The target is the integron gene cassette protein from Corallococcus.

Target sequence: MAVYSVAHLGGEFEQGPLSDIFDKLWRELECSDGEHQTVSVKHETEWCLSLYPSGRLVWENVEEDVAPRHMMGVSRETVMALWTALSEGNLSLIDQQPWGSGYGRDVIVIRDGQDAQ

Starting binder sequence: SKLERLYRRIEEDKKGLFPRVVVIVAPPGEEESDAPLVIYINKPRISKKGRYIIPLTVKAKRLSEENRDLIVNALREIVSDFKGIELIVFFEQ

Here is the predicted structure of the unmutated complex.
């Protein structure tokens, strides 16, 4: 069993393992106003699955120099399965999903062009 | 702080880079505006290396390609003066 944390719709974090937490995250998102808010599950390795109101699921690790990946229109069943896999440390199952690159077509990422080196 | 300077740069728009837009720096769900074009600056995430990842929502009743480009270019110019900033900009109806 892996150590993981969750981020609630309002940004509050909780450390896992937690009973029924994935269903709670889903319900929080269902009640959101449809803005930019997300809920997420993050493994101790900093790999993170974030779910957006649109059904966009983002697979990313902000501590690694890797591009984020995404899927659109992801069902509740798929999200629950992938969050469960992440909470169990099954990163290879998640990597095997049919990810598209980036955050999606309707999202612009602006990063400073300078490195702190 | 760096975030305070960034948000001030966006809000003040001294160079007139943004089209007519209302900028709101607020936690999710605490403040709404009926203005036709609004930029919401949401709670940042901070990486262990100190990089700020800041979600922005540009909410518009109707958003032209021209206005989208102007907003993106303005944000890009502002961010170019900072280090360790990443904006994730969501455009919504």
């Amino acid at each position: 069993m892996a150590v993981y944390s969750v981020a609630h719709l309002g940004g509050e974090f909780e450390q896992g393992p937690l009973s029924d937490i994935f269903d709670k995250l889903w319900r929080e998102l269902e009640c959101s106003d449809g803005e930019h808010q997300t809920v997420s599950v993050k493994h101790e390795t900093e790999w993170c699955l974030s779910l957006y109101p649109s059904g966009r699921l983002v697979w990313e690790n902000v501590e690694e120099d890797v591009a984020p990946r995404h899927m659109m229109g992801v069902s509740r069943e798929t999200v629950m399965a992938l969050w469960t896999a992440l909470s169990e440390g099954n990163l290879s199952l998640i990597d095997q999903q049919p990810w598209g690159s980036g955050y999606g077509r309707d999202v612009i990422v602006i990063r400073d062009g300078q490195d702190a080196q | 702080s760096k975030l305070e300077r960034l948000y001030r740069r966006i809000e003040e728009d001294k160079k007139g880079l943004f089209p007519r837009v209302v900028v709101i720096v607020a936690p999710p769900g605490e403040e709404e505006s009926d203005a036709p074009l609004v930029i919401y600056i949401n709670k940042p995430r901070i990486s262990k290396k100190g990089r700020y990842i800041i979600p922005l929502t540009v909410k518009a009743k109707r958003l032209s390609e021209e206005n989208r480009d102007l907003i993106v270019n303005a944000l890009r110019e502002i961010v170019s003066d900072f280090k360790g900033i990443e904006l994730i900009v969501f455009f919504e109806q």

All structures and outcomes described here are computed, not measured.

## Candidate 1

With N42S, V79L and L87N, the binder ranks worse than the starting design, which remains the baseline. In that baseline, L87 in strand 5 forms a backbone hydrogen bond with target I110, V79 in helix 2 rests against target I110 and D112, and loop residue N42 grazes target H36. Asparagine favors strands less than leucine and may loosen the backbone pairing, although the candidate's own pose is too uncertain to tell.

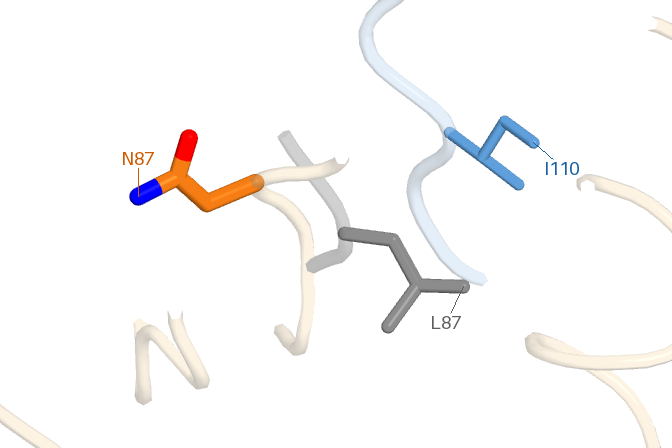
L87N beside target I110, overlaid on the baseline pose, with the old side chain gray, the new one orange and the target blue. Dashes in these pictures mark polar contacts in a single prediction; only those that persist from model to model count as bonds in the text.

## Candidate 2

K48I and L75M are predicted to weaken binding and are not kept. The binder's loop residue K48 forms a salt bridge with target E46 and contacts target E63, while its L75 in helix 2 meets target I110. No reliable pose emerges, but isoleucine cannot pair with an acidic side chain, which may contribute to the decline.

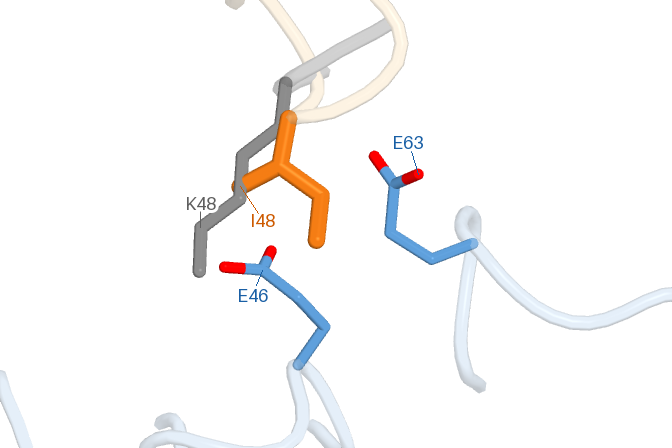
K48I with target E46 and E63.

## Candidate 3

The pair N42M and G84H ranks better and becomes the baseline. Both changes lie in binder loops. M42 packs against target H36, which asparagine only brushed, and H84 retains glycine's backbone hydrogen bond to target D112. Elsewhere, binder E92 stops packing against the like-charged target E35. Methionine's longer, nonpolar side chain plausibly covers the histidine ring better, but neither change is tested alone.

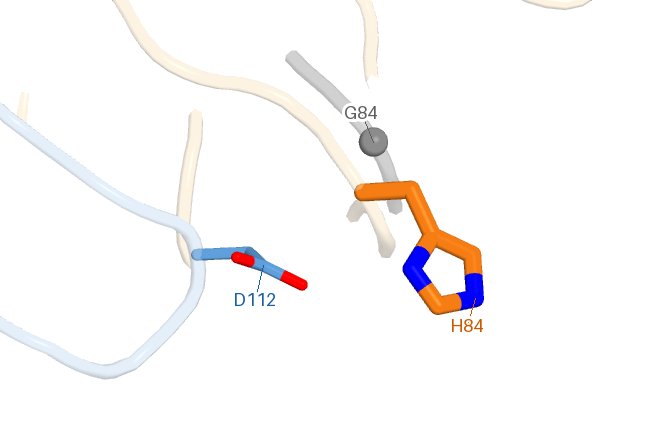
G84H with target D112.

## Candidate 4

Combining K2I, K49E and F90K is predicted to destabilize the complex greatly, so the baseline stands. Binder F90 in strand 5 nestles against target Y52, R56 and V107. Lysine would remove the ring and put a positive charge near that arginine, while binder E49 would bring a negative charge to a loop skirting target E63. Binder K2 in helix 1 has no lasting target contact. Without a dependable pose, both repulsions remain inferences.

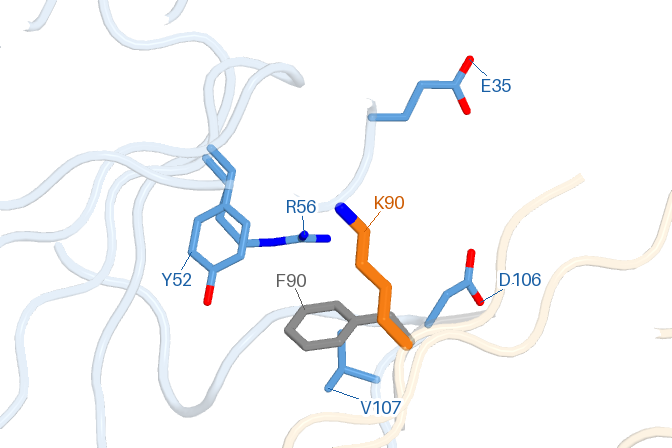
F90K overlaid on the baseline pose, near target Y52, R56 and V107.

## Candidate 5

E86Q and I88Y, both in strand 5, rank far worse and are dropped. Binder E86 lies against target V109 and forms a salt bridge with target R111, and binder I88 touches target Y103. Glutamine gives up the charge pairing and tyrosine may crowd its site, though the new contacts cannot be established.

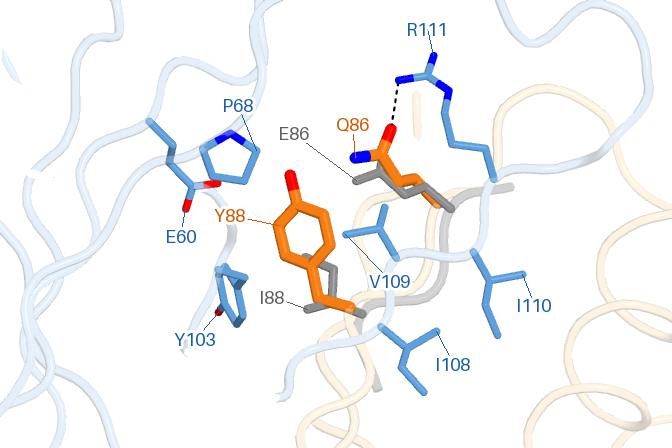
E86Q and I88Y with target Y103, V109 and R111.

## Candidate 6

A binder carrying Y40R and R45Y is predicted to bind much more weakly and is set aside. In the baseline, R45 in strand 3 forms a salt bridge with target E60, whereas Y40 in strand 2 only skims target H36. The candidate cannot be placed reliably, but loss of the salt bridge is a reasonable suspect.

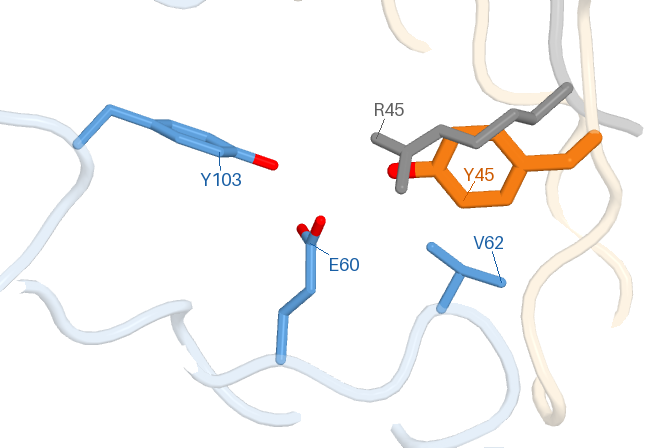
R45Y superimposed on the baseline pose, with target E60, V62 and Y103.

## Candidate 7

R45M with E92N also ranks far worse, leaving the baseline unchanged. Replacing binder E92 in strand 5 removes a negative charge near target E35, which might be expected to help, but methionine at binder position 45 cannot form the bridge to target E60. Both R45 replacements leave the pose unresolved, suggesting that its charge matters, although each comes with a second change.

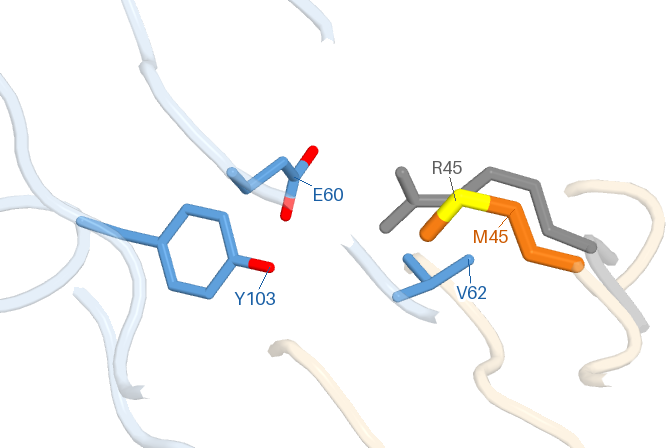
R45M on the baseline pose, with target E60, V62 and Y103.

## Candidate 8

L75E, V79S and K83Y are predicted to destabilize the complex severely and are discarded. In the baseline's helix 2, V79 contacts target I110 and D112, and L75 lightly touches the same isoleucine. Binder K83, in the following loop, just reaches target D112. The new arrangement is uncertain, but glutamate and serine would probably cover target I110 poorly compared with nonpolar side chains.

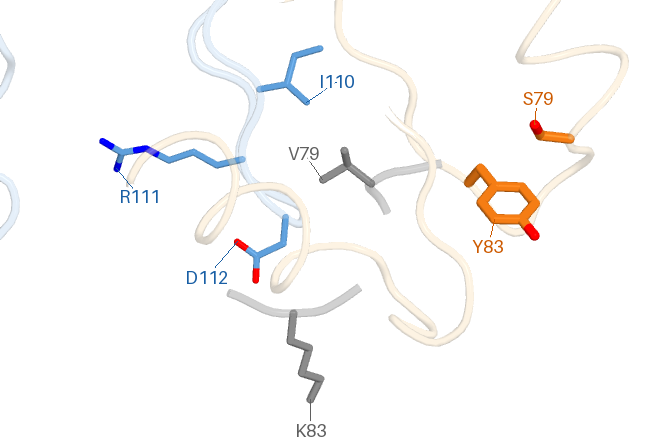
V79S and K83Y overlaid on the baseline pose, with target I110, R111 and D112.

## Candidate 9

Much weaker binding is predicted for P28E with F90R, and neither is retained. The binder's loop residue P28 sits against target G10, and its F90 against target Y52, R56 and V107. No clear binding mode appears. The new arginine may be repelled by target R56, and losing proline may also loosen the loop.

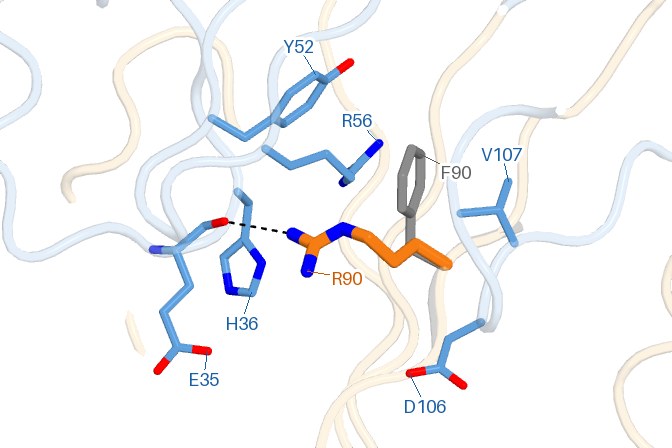
F90R with target Y52, R56 and V107.

## Candidate 10

The strand 5 changes L87F, V89I and F90Q rank far worse and are not adopted. Binder L87 and V89 pair through their backbones with target I110 and I108, respectively. The replacements could in principle keep those bonds, yet they yield no trustworthy pose. Because glutamine is neutral, lost aromatic packing may be a more general problem at position 90 than charge, though added bulk at 87 or 89 could contribute.

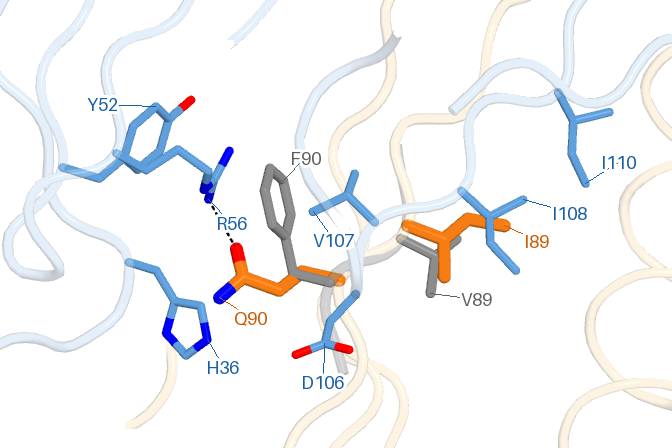
V89I and F90Q with target Y52, R56, V107 and I108.

## Candidate 11

Together, I54V, H84G and F90L are predicted to bind far more weakly, and the baseline holds. Binder I54 in strand 4 makes no persistent target contact, and glycine at 84 already bonded to target D112 in the starting design. Suspicion therefore falls mainly on F90L, although it is not isolated and the pose is undetermined. Even a nonpolar leucine may be unable to replace a flat ring against target Y52 and R56.

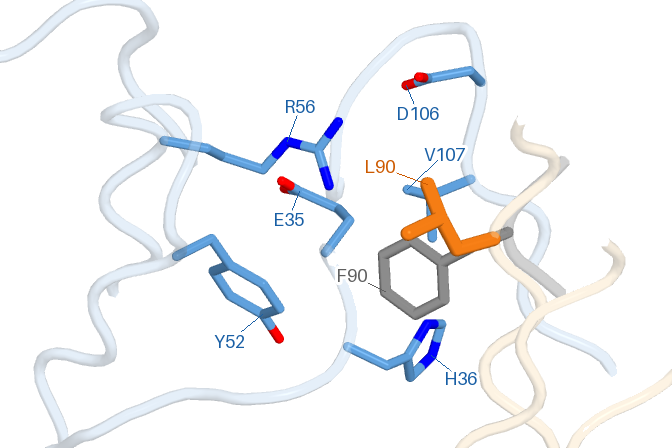
F90L with target Y52, R56 and V107.

## Candidate 12

P27G and H84N are predicted to bind much more tightly, and both loop changes enter the baseline. Binder N84 keeps the backbone hydrogen bond to target D112, while position 27 trades a glancing contact with target G10 for one with target Q37. The gains appear next door: binder A26 now packs against target H36, and binder I85 adds a backbone hydrogen bond to target D112. Glycine's flexibility and asparagine's tolerance of turn conformations may let these neighbors settle, but their contributions cannot be separated.

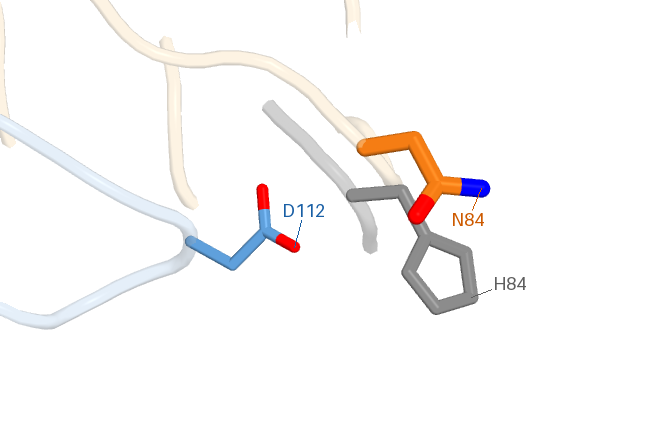
H84N with target D112.

## Candidate 13

S47W, K59H and V72Y rank far worse and go no further. Binder S47 in strand 3 brushes target V62 and E63, V72 in helix 2 leans on target I108, and K59 in strand 4 has no stable contact in this baseline. Large aromatic groups may not fit at 47 and 72, though no credible pose is available to show a clash.

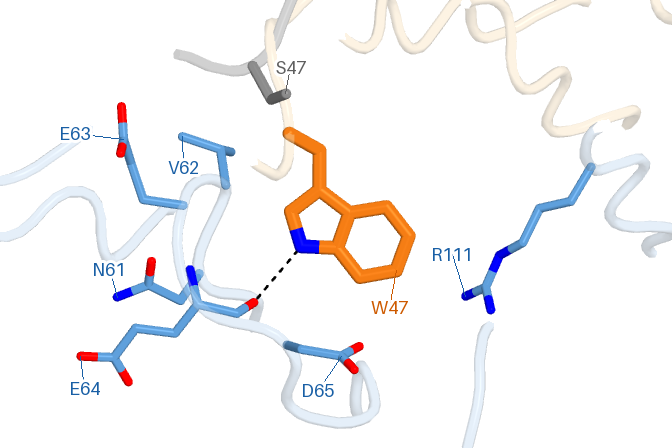
S47W with target V62, E63 and their neighbors.

## Candidate 14

Strong destabilization is predicted for G27E with F90K, so the baseline is kept. Binder G27 lies lightly against target Q37, and F90 here contacts target Y52, R56, Y103 and V107. As in candidate 4, the binder finds no well-defined position, consistent with a need for the ring. Glutamate may additionally restrict the loop at 27.

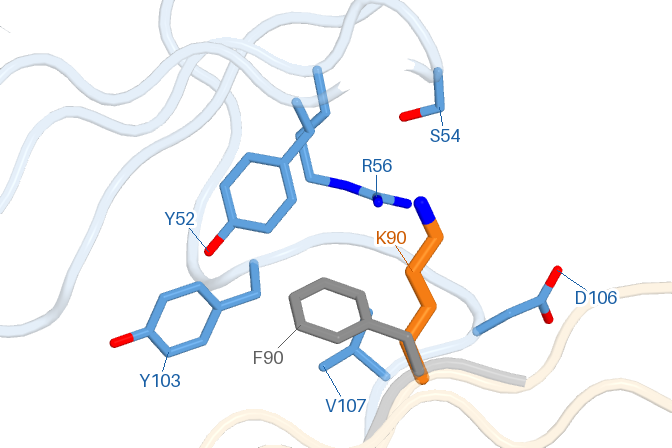
F90K placed on the baseline pose, among target Y52, R56, Y103 and V107.

## Candidate 15

The combination of N84F and L87D ranks far worse and is rejected. Both binder positions bond through their backbones, 84 to target D112 and 87 to target I110, so the contacts alone do not explain the result, and the new pose is unreliable. Aspartate is a poor strand former and may disrupt pairing with this nonpolar stretch of the target.

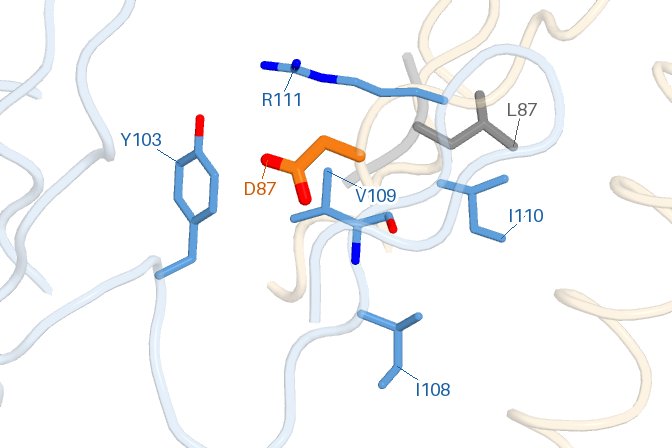
L87D overlaid on the baseline pose, beside target I108, V109 and I110.

## Candidate 16

G16K, A74D and V89L are predicted to stabilize the complex and are carried forward. In strand 5, binder L89 preserves valine's backbone bond and packing with target I108 and also reaches target I110. Binder positions 16 and 74, in helices 1 and 2, have no consistent target contact before or after. Elsewhere, binder P28 gains contact with target L9, and binder E30 meets target E35 and bonds to the backbone of target H36, while binder I85 loses its extra bond to target D112. Leucine's longer reach is the most direct explanation, though the helix changes may act indirectly.

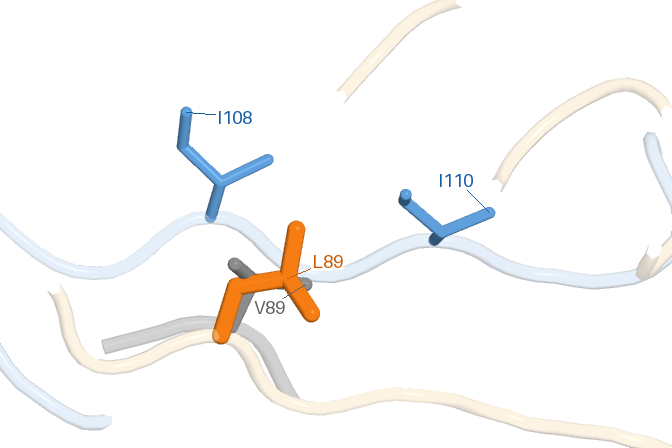
V89L with target I108 and I110.

## Final design and target preferences

Candidate 16 is the best design overall and ranks far better than the start, with a confidently predicted interface. It carries G16K, P27G, N42M, A74D, G84N and V89L.

Final binder sequence: SKLERLYRRIEEDKKKLFPRVVVIVAGPGEEESDAPLVIYIMKPRISKKGRYIIPLTVKAKRLSEENRDLIVNDLREIVSDFKNIELILFFEQ

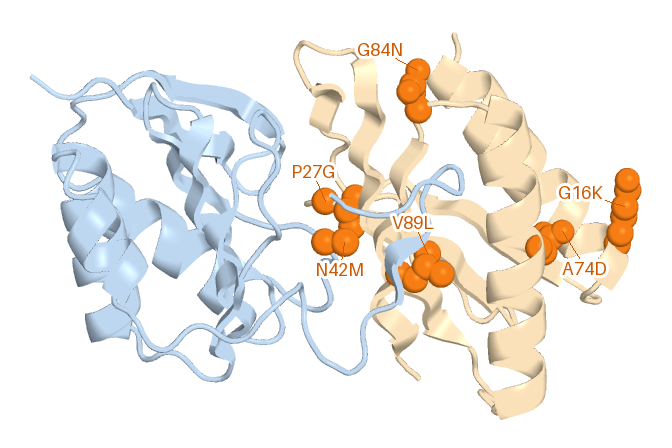
The final complex, with the target pale blue, the binder pale orange and side chains that differ from the start as orange spheres.

Because every candidate combines changes, preferences at single positions are inferred. The predictions favor a binder strand whose positions 85, 87 and 89 pair by backbone with target D112, I110 and I108. Nonpolar side chains, binder V72, V79 and L89, cover the two isoleucines, and the aromatic binder F90 lies against target Y52, R56 and V107. Complementary charges flank this core, with binder R45 facing target E60 and binder E86 facing target R111. Around target H36, the favored binder has methionine at 42 and a loop with glycine at 27 that brings its A26 and E30 into contact. Asparagine suits the binder loop at 84.

The predictions disfavor combinations that replace binder F90 or L87, remove the charges at 45, 48 or 86, make 75 and 79 polar, or put bulky rings at 47, 72 or 88.